Engineer: The target is an archaeal VapC family toxin: MYFIDSSIFLELYLMQDKWEDCEVLFQKIADSKLTAACSDFLIYSSIIVMETRAKEIERIKKFLVMIENLGGLRIIRPGLEEWKNATKTMKEENLDFDDALVISCMKANNIRDLISFDRHFDKVKEIRRIEPRGVL

The starting nanobody is: QVQLQESGGGLVQPGGSLRLSCAASGSISSISPNGWYRQAPGKQRELVAAIRVLFGDNYADSVKGRFTISRDNAKNTVYLQMNSLKPEDTAVYYCTAYDVELLETYWGQGTQVTVSS

Structure prediction before any mutation:
Amino acid sequence: MYFIDSSIFLELYLMQDKWEDCEVLFQKIADSKLTAACSDFLIYSSIIVMETRAKEIERIKKFLVMIENLGGLRIIRPGLEEWKNATKTMKEENLDFDDALVISCMKANNIRDLISFDRHFDKVKEIRRIEPRGVL
Amino acid sequence: QVQLQESGGGLVQPGGSLRLSCAASGSISSISPNGWYRQAPGKQRELVAAIRVLFGDNYADSVKGRFTISRDNAKNTVYLQMNSLKPEDTAVYYCTAYDVELLETYWGQGTQVTVSS
């Protein structure tokens, strides 16, 4: 099982250099050929980026329809204990809160593999960061 | 070997229309024509339109409402309908296809579109 951070959603949404790899990844998740998790706060933060850039309700709707169609995606909703643990990770790993919360969610759910373009996670020994091409 | 063949370019007056076609040939079932890029003289290549499986079609802001991308899966062909053409649309137009097994993008050789009086 893989955890997916917001960098993967945003790569596809913003049509960045590796957007096609991300679409293949999401298609595998949609078909349940690959199982993954993300957190609700990452979906929310992705929506905030969409709203800030264009205020286009239609793009937000399309994103939510995509999320709904990802049959192999589990949405994790962290509780207060995960939030508290994130503050320890912020200090220990020198991460901002949302990155530390990703780590806290992964640990709480026994997920070791993170699909992300964000190299800040490379210093966290207990997880393995993989780019989409490495899973495909 | 996969080959992409663009057609339908040419010279057109401002306000006119063109329809570009791009057919993929070869024996690879993992190849899907998915997009159009253009490059004007002295400029960087830019995305014009793309078909995405999960999000639907995407367009450059400069062509929204004027251009429409579509695909015929039976013919393994992608189209670009270009309406209300402007001199600024003058460029070489390239189709793309993505191989989902090899994770590689294939490019056509390009077709010239010239919008001039």
């Amino acid at each position: 099982m893989y955890f997916i951070d917001s960098s993967i959603f945003l790569e596809l949404y913003l049509m960045q250099d590796k957007w096609e790899d991300c679409e293949v990844l999401f298609q595998k998740i949609a078909d349940s050929k690959l199982t993954a998790a993300c957190s609700d706060f990452l979906i929310y933060s992705s929506i905030i980026v969409m709203e800030t850039r264009a205020k286009e309700i239609e793009r937000i709707k399309k994103f939510l329809v995509m999320i709904e169609n990802l049959g192999g995606l589990r949405i994790i909703r962290p509780g207060l204990e995960e939030w508290k643990n994130a503050t320890k990770t912020m200090k220990e790993e020198n991460l901002d809160f949302d990155d530390a919360l990703v780590i806290s969610c992964m640990k709480a759910n026994n997920i070791r593999d993170l699909i992300s373009f964000d190299r800040h996670f490379d210093k966290v020994k207990e997880i393995r960061r993989i780019e989409p091409r490495g899973v495909l | 070997q996969v080959q992409l063949q663009e057609s339908g370019g040419g010279l057109v007056q401002p306000g006119g229309s063109l329809r570009l076609s791009c057919a993929a040939s070869g024996s690879i079932s993992s190849i899907s024509p998915n997009g159009w890029y253009r490059q004007a003289p002295g400029k960087q290549r830019e995305l014009v339109a793309a078909i995405r499986v999960l999000f639907g079609d995407n367009y450059a802001d400069s062509v929204k409402g004027r251009f429409t991308i579509s695909r015929d899966n039976a013919k393994n062909t992608v189209y670009l309908q270009m309406n209300s053409l402007k001199p600024e649309d003058t460029a070489v137009y390239y189709c793309t296809a993505y191989d989902v097994e090899l994770l590689e993008t294939y490019w056509g050789q390009g077709t010239q579109v010239t919008v001039s009086s």

Where is the site?

Analyst: It is a mostly helical surface, including target Trp19, Glu23 and Met66. Numbering runs sequentially along each chain, not by an antibody scheme. Every structure and change in binding here is computed, not measured.

Engineer: The first trial swaps binder Asn34 to Ala in CDR1 and Phe55 to His in CDR2. Is that bad news for binding?

Analyst: The starting design has no reliable placement, so its contacts are unknown. Yes, predicted binding suffers. The variant is also unplaced, leaving no structural explanation.

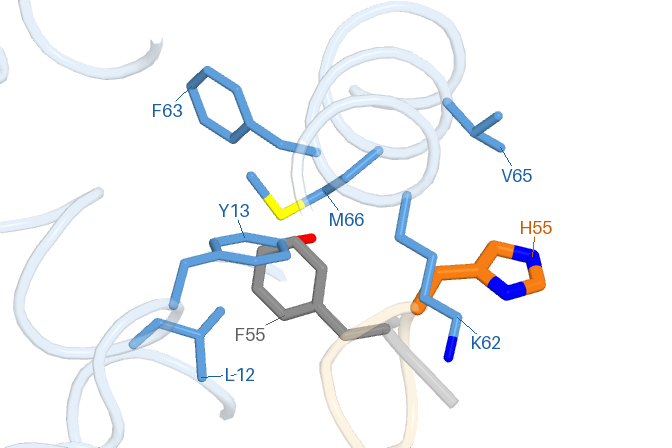
Phe55 to His near target Tyr13, Phe63 and Met66, with old side chains gray, new ones orange and target residues blue. Each close-up shows one of several predicted models, with close polar atoms joined by dashes; the text goes by what most predictions agree on, which may be fewer bonds.

Engineer: What is the expected effect of Asp57 to Gly and Asn58 to His, in the still unplaced CDR2?

Analyst: Essentially none. The binder remains unsettled, and the start stays the parent sequence.

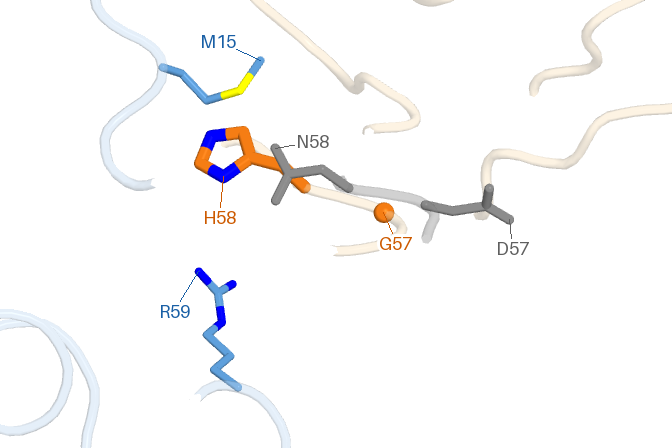
Asp57 to Gly and Asn58 to His near target Met15 and Arg59.

Engineer: Compare Val53 to Arg plus Phe55 to Leu, in that same loop, with the parent sequence. Which binds more tightly?

Analyst: The variant, by a wide predicted margin, and both swaps carry forward. The binder now docks, with its Arg53 making a backbone hydrogen bond to target Glu23. Leu55 nestles against target Leu12, Tyr13, Phe63 and Met66. Leucine plausibly fits that hydrophobic patch, though either swap could be responsible.

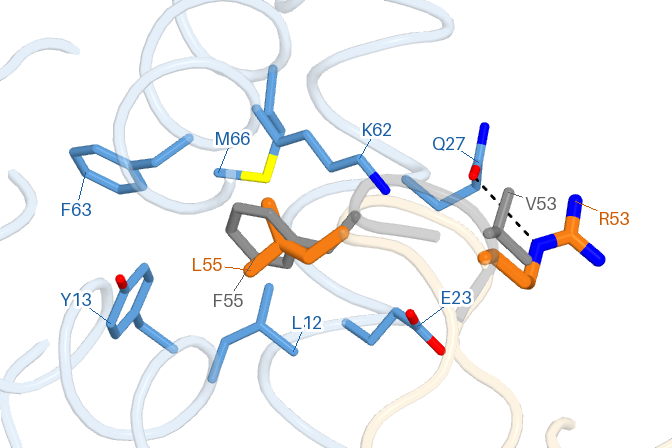
Val53 to Arg and Phe55 to Leu near target Tyr13, Glu23 and Phe63.

Engineer: Binder Arg52 hydrogen-bonds to the backbone of target Leu12 and Tyr13, touches Met15 and Trp19, and lies near Arg59. Binder Asn58 touches Met15. Are Arg52 to Met and Asn58 to Ser likely to strengthen binding?

Analyst: Yes, greatly, and this becomes the parent sequence. Met52 lies against target Leu12, Met15 and Trp19, while Ser58 hydrogen-bonds to target Arg59. Binder Lys64 also no longer sits near that arginine. Relief of charge repulsion and a better hydrophobic fit probably contribute.

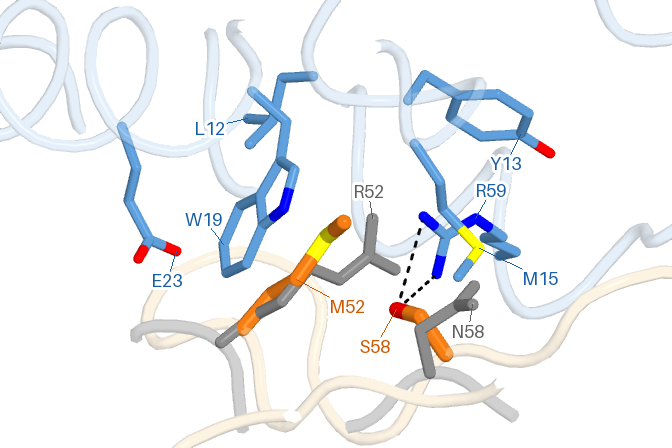
Arg52 to Met and Asn58 to Ser near target Met15, Trp19 and Arg59.

Engineer: In CDR1, Ser32 and Pro33 have no lasting target contact. Do Ser32 to Met and Pro33 to Ser hurt?

Analyst: No, the prediction is neutral, so neither is kept. Met32 reaches target Glu23, Val24 and Gln27, and Ser33 meets Trp19, but the added contact brings no clear benefit.

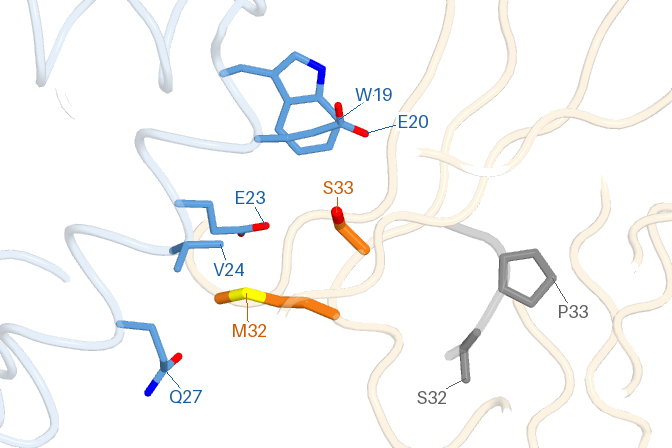
Ser32 to Met and Pro33 to Ser near target Trp19 and Val24, with the old binder overlaid on the new pose.

Engineer: Met52 and Leu55 cover the hydrophobic patch, and CDR3's Leu103 touches target Arg133 and Leu136. What should Met52 to Trp, Leu55 to Val and Leu103 to Trp do?

Analyst: They are expected to diminish binding sharply. The binder loses its defined position. Tryptophan may crowd the interface and valine may fall short, but the effects can't be separated.

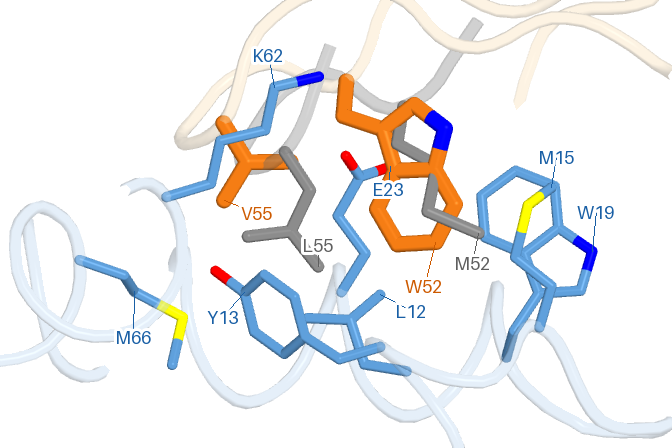
Met52 to Trp and Leu55 to Val near target Leu12, Trp19 and Met66.

Engineer: Leu55 contacts target Tyr13 and Phe63, and Ser58 bonds to target Arg59. Which binds tighter, Leu55 to Tyr with Ser58 to Arg, or the parent sequence?

Analyst: The parent sequence, by far, in the prediction. Tyr55 still covers the patch, but Arg58, despite bonding to target Tyr13's backbone, puts positive charge beside target Arg59. Repulsion is a plausible cause, as is tyrosine's bulk.

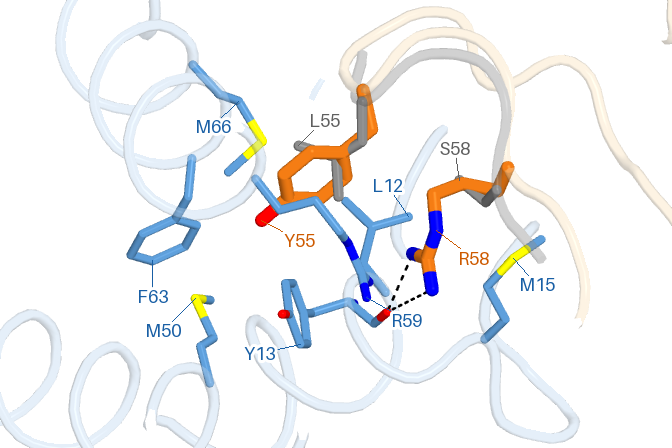
Leu55 to Tyr and Ser58 to Arg near target Tyr13, Arg59 and Phe63.

Engineer: Leu54 rests on target Glu23, Phe26 and Met66. Would Leu54 to Asn help, alongside Leu55 to Asp in the patch and Ser58 to Asp by target Arg59?

Analyst: No, it probably weakens binding severely. No dependable pose remains. Burying polar groups against hydrophobic residues costs their bonds to water, which likely outweighs any attraction to the arginine.

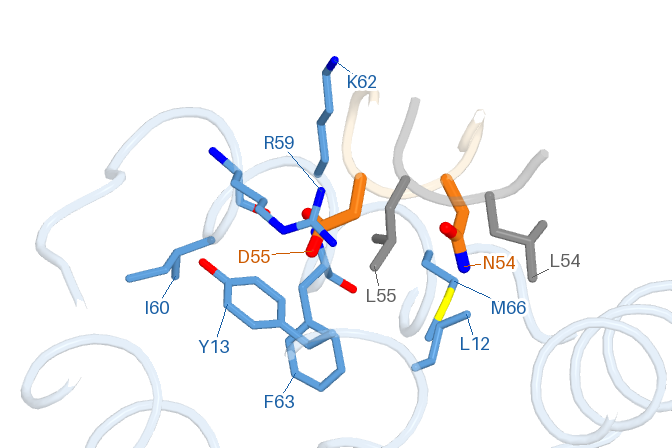
Leu54 to Asn and Leu55 to Asp near target Tyr13, Phe63 and Met66, with the variant overlaid on the earlier pose.

Engineer: CDR2's Ile51 grazes target Trp19. CDR3's Tyr98 leans on target Glu20 and hydrogen-bonds to Asp21. Are Ile51 to Glu and Tyr98 to Glu bad news?

Analyst: Yes, predicted binding suffers badly. Glu98 loses that hydrogen bond and sits by target Glu20, where like charges presumably repel. Glu51 makes no steady contact and might disturb the nanobody's own packing.

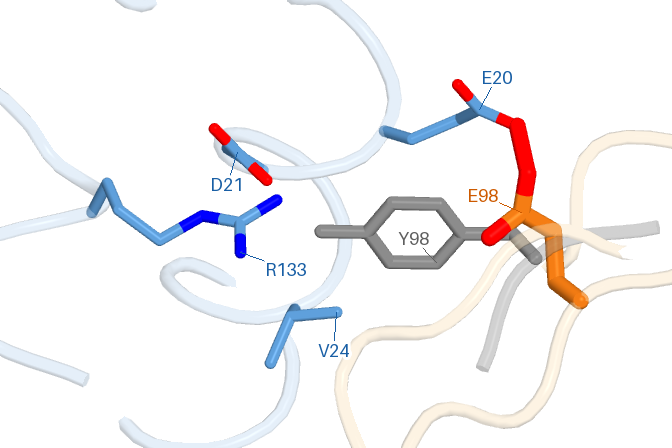
Tyr98 to Glu near target Glu20 and Asp21.

Engineer: Ala50 touches target Trp19, Leu54 touches Phe26, and Leu103 touches Leu136. What is expected from Ala50 to Asn, Leu54 to Thr and Leu103 to Arg?

Analyst: Much weaker binding. Thr54 and Arg103 add hydrogen bonds to target Glu23 and Leu136, respectively. However, Thr54 misses target Phe26, and binder Leu47 leaves Trp19. The polar bonds apparently don't repay the lost hydrophobic contact.

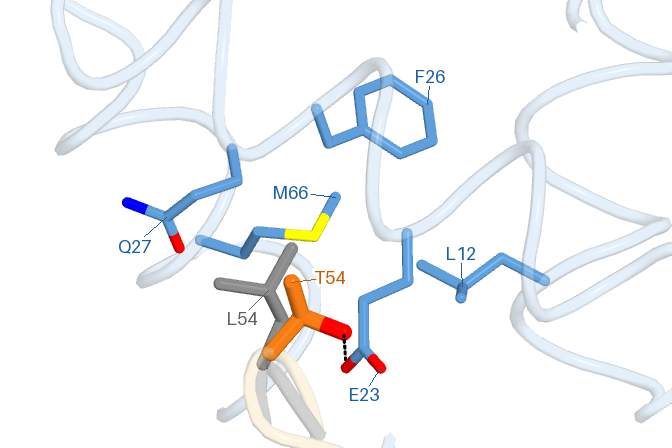
Leu54 to Thr near target Glu23, Phe26 and Met66.

Engineer: Take both leucines on the hydrophobic patch, and the tyrosine by target Asp21. How do Leu54 to His, Leu55 to Trp and Tyr98 to Arg compare with the parent sequence?

Analyst: The parent sequence is predicted to bind far more tightly. The variant can't be placed with confidence. The rings may fit poorly where the leucines sat, though arginine's share is unknown.

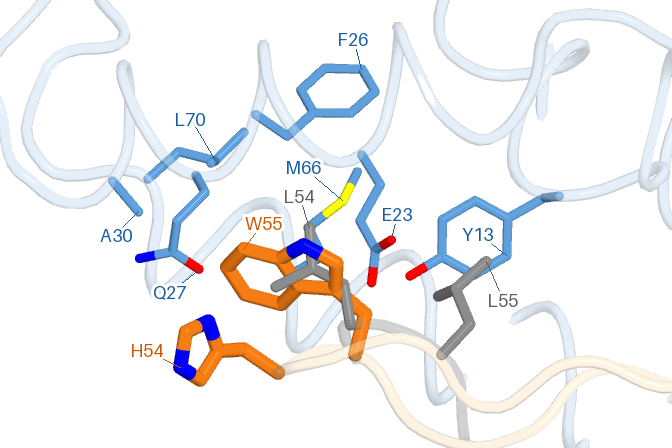
Leu54 to His and Leu55 to Trp near target Tyr13, Phe26 and Met66.

Engineer: Ser32 has no steady partner, and CDR3's Val100 touches target Val24. Are Ser32 to Met and Val100 to Glu likely to strengthen binding?

Analyst: No, they are probably neutral, and aren't kept. Met32 finds no partner here, and Glu100 still touches target Val24, so little changes.

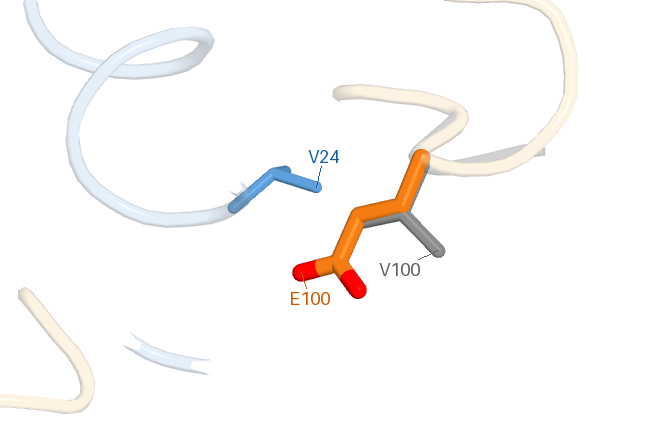
Val100 to Glu beside target Val24.

Engineer: Binder Arg53 holds target Glu23, Leu55 fills the patch, and Leu103 meets target Arg133 and Leu136. Do Arg53 to Lys, Leu55 to Gly and Leu103 to Met do harm?

Analyst: Yes, predicted binding falls steeply. Lys53 and Met103 keep their backbone bonds. Gly55 gains one to target Lys62 but has no side chain to cover the patch, making it the likeliest cause.

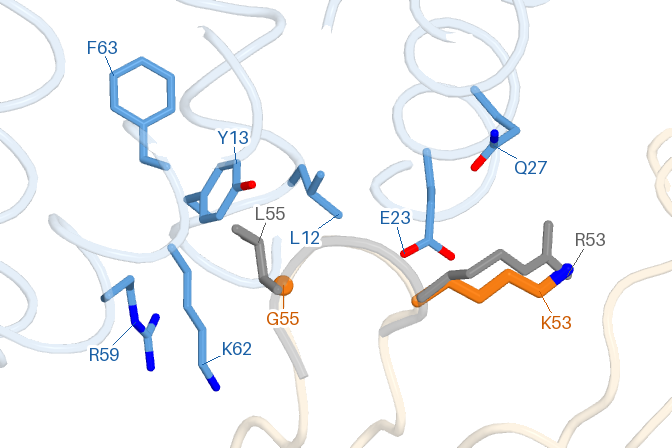
Arg53 to Lys and Leu55 to Gly near target Tyr13, Glu23 and Lys62.

Engineer: Ala50 and, faintly, Ile51 touch target Trp19, while Leu55 meets Phe63. What should Ala50 to Pro, Ile51 to Phe and Leu55 to Glu do?

Analyst: They are expected to diminish binding greatly. The docking becomes uncertain. Proline could distort the strand, and glutamate is poorly suited to a hydrophobic patch.

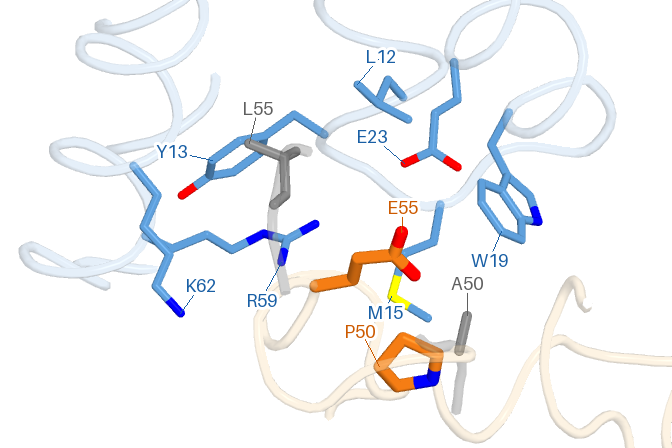
Ala50 to Pro and Leu55 to Glu near target Tyr13 and Trp19, with the variant overlaid on the earlier pose.

Engineer: Binder Tyr59 in CDR2 only brushes target Met15, and Ser32 is unengaged. Which binds tighter, Ser32 to Met with Tyr59 to Leu, or the parent sequence?

Analyst: Neither; they look equivalent in the prediction. Met32 stays unengaged and Leu59 brushes the same residue, suggesting a peripheral position.

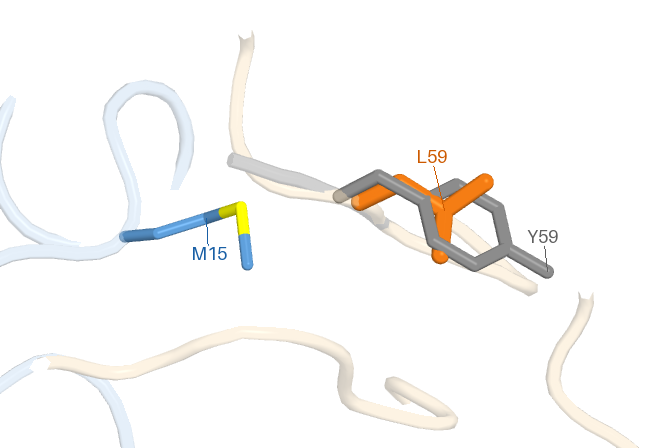
Tyr59 to Leu beside target Met15.

Engineer: Leu54's backbone bonds to target Glu23, Tyr59 skims target Met15, and Tyr98 bonds to target Asp21. Are Leu54 to Tyr, Tyr59 to Leu and Tyr98 to Gln likely to help?

Analyst: No, they probably weaken binding. Tyr54 keeps its hydrophobic contacts and reaches target Gln27, but both hydrogen bonds disappear. That may explain the drop, since Leu59 seemed harmless before.

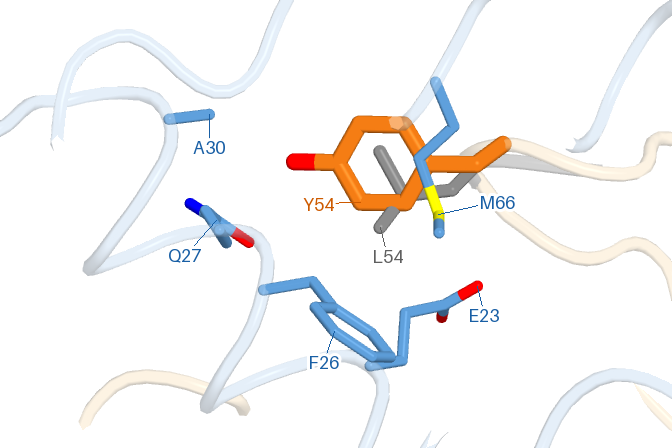
Leu54 to Tyr near target Glu23, Phe26 and Gln27.

Engineer: Ser32 and Pro33 lack steady partners, and Val100 touches target Val24. Is combining Ser32 to Met, Pro33 to Ser and Val100 to Glu bad news?

Analyst: No, good news: predicted binding rises, and all three join the parent sequence. Met32 contacts target Glu23, Val24 and Gln27, Ser33 meets Trp19, and Glu100 only skims Val24 and Gln27. Met32 engages only when Ser33 is present, so removing proline may free the loop. The contacts don't explain why the trio helps when the earlier pairs didn't.

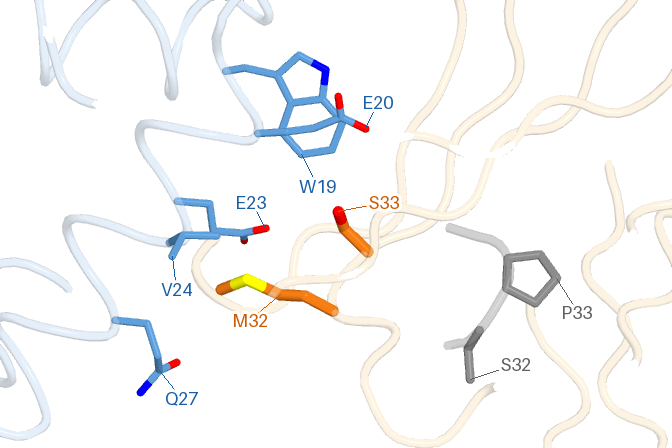
Ser32 to Met and Pro33 to Ser near target Trp19, Val24 and Gln27, with the old binder overlaid on the new pose.

Engineer: Asn34 grazes target Trp19, Tyr59 grazes target Met15, and Leu103 touches target Val24, Arg133 and Leu136. What is expected from Asn34 to Tyr, Tyr59 to His and Leu103 to Met?

Analyst: No real effect, so the parent sequence stands. Tyr34 has no steady contact, His59 stays marginal, and Met103 keeps target Arg133 and Leu136. Losing the salt bridge from binder Asp61 to target Arg53 seems tolerated.

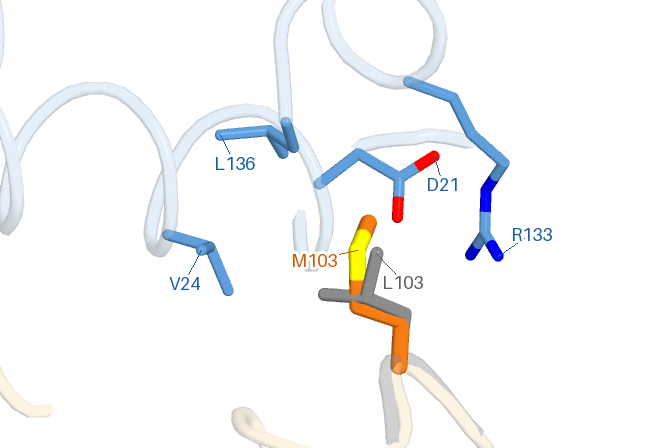
Leu103 to Met near target Val24, Arg133 and Leu136.

Engineer: Which design is best overall?

Analyst: The one carrying Met32, Ser33, Met52, Arg53, Leu55, Ser58 and Glu100, confidently placed and predicted to bind far better than the start: QVQLQESGGGLVQPGGSLRLSCAASGSISSIMSNGWYRQAPGKQRELVAAIMRLLGDSYADSVKGRFTISRDNAKNTVYLQMNSLKPEDTAVYYCTAYDEELLETYWGQGTQVTVSS

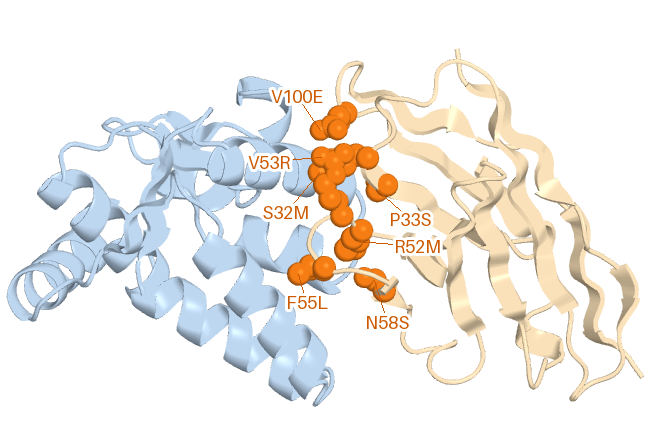
The final complex, with the target pale blue, the binder pale orange and side chains changed from the start as orange spheres.

Engineer: So what does this target want from a binder?

Analyst: The predictions favor a CDR2 with medium-sized hydrophobic side chains: Met52 against target Met15 and Trp19, Leu54 against Phe26 and Met66, and Leu55 against Leu12, Tyr13 and Phe63. Around these, they favor backbone bonds from binder Arg53 and Leu54 to target Glu23, a small polar Ser58 by target Arg59, and Tyr98 bonding to target Asp21. Met32, Ser33 and Glu100 help as a set, and binder position 103 appears to accept leucine or methionine.

They disfavor positive charge near target Arg59, negative charge near target Glu20, and polar, tiny or bulky replacements for Leu54 and Leu55. Because the swaps came in groups, each preference remains an inference.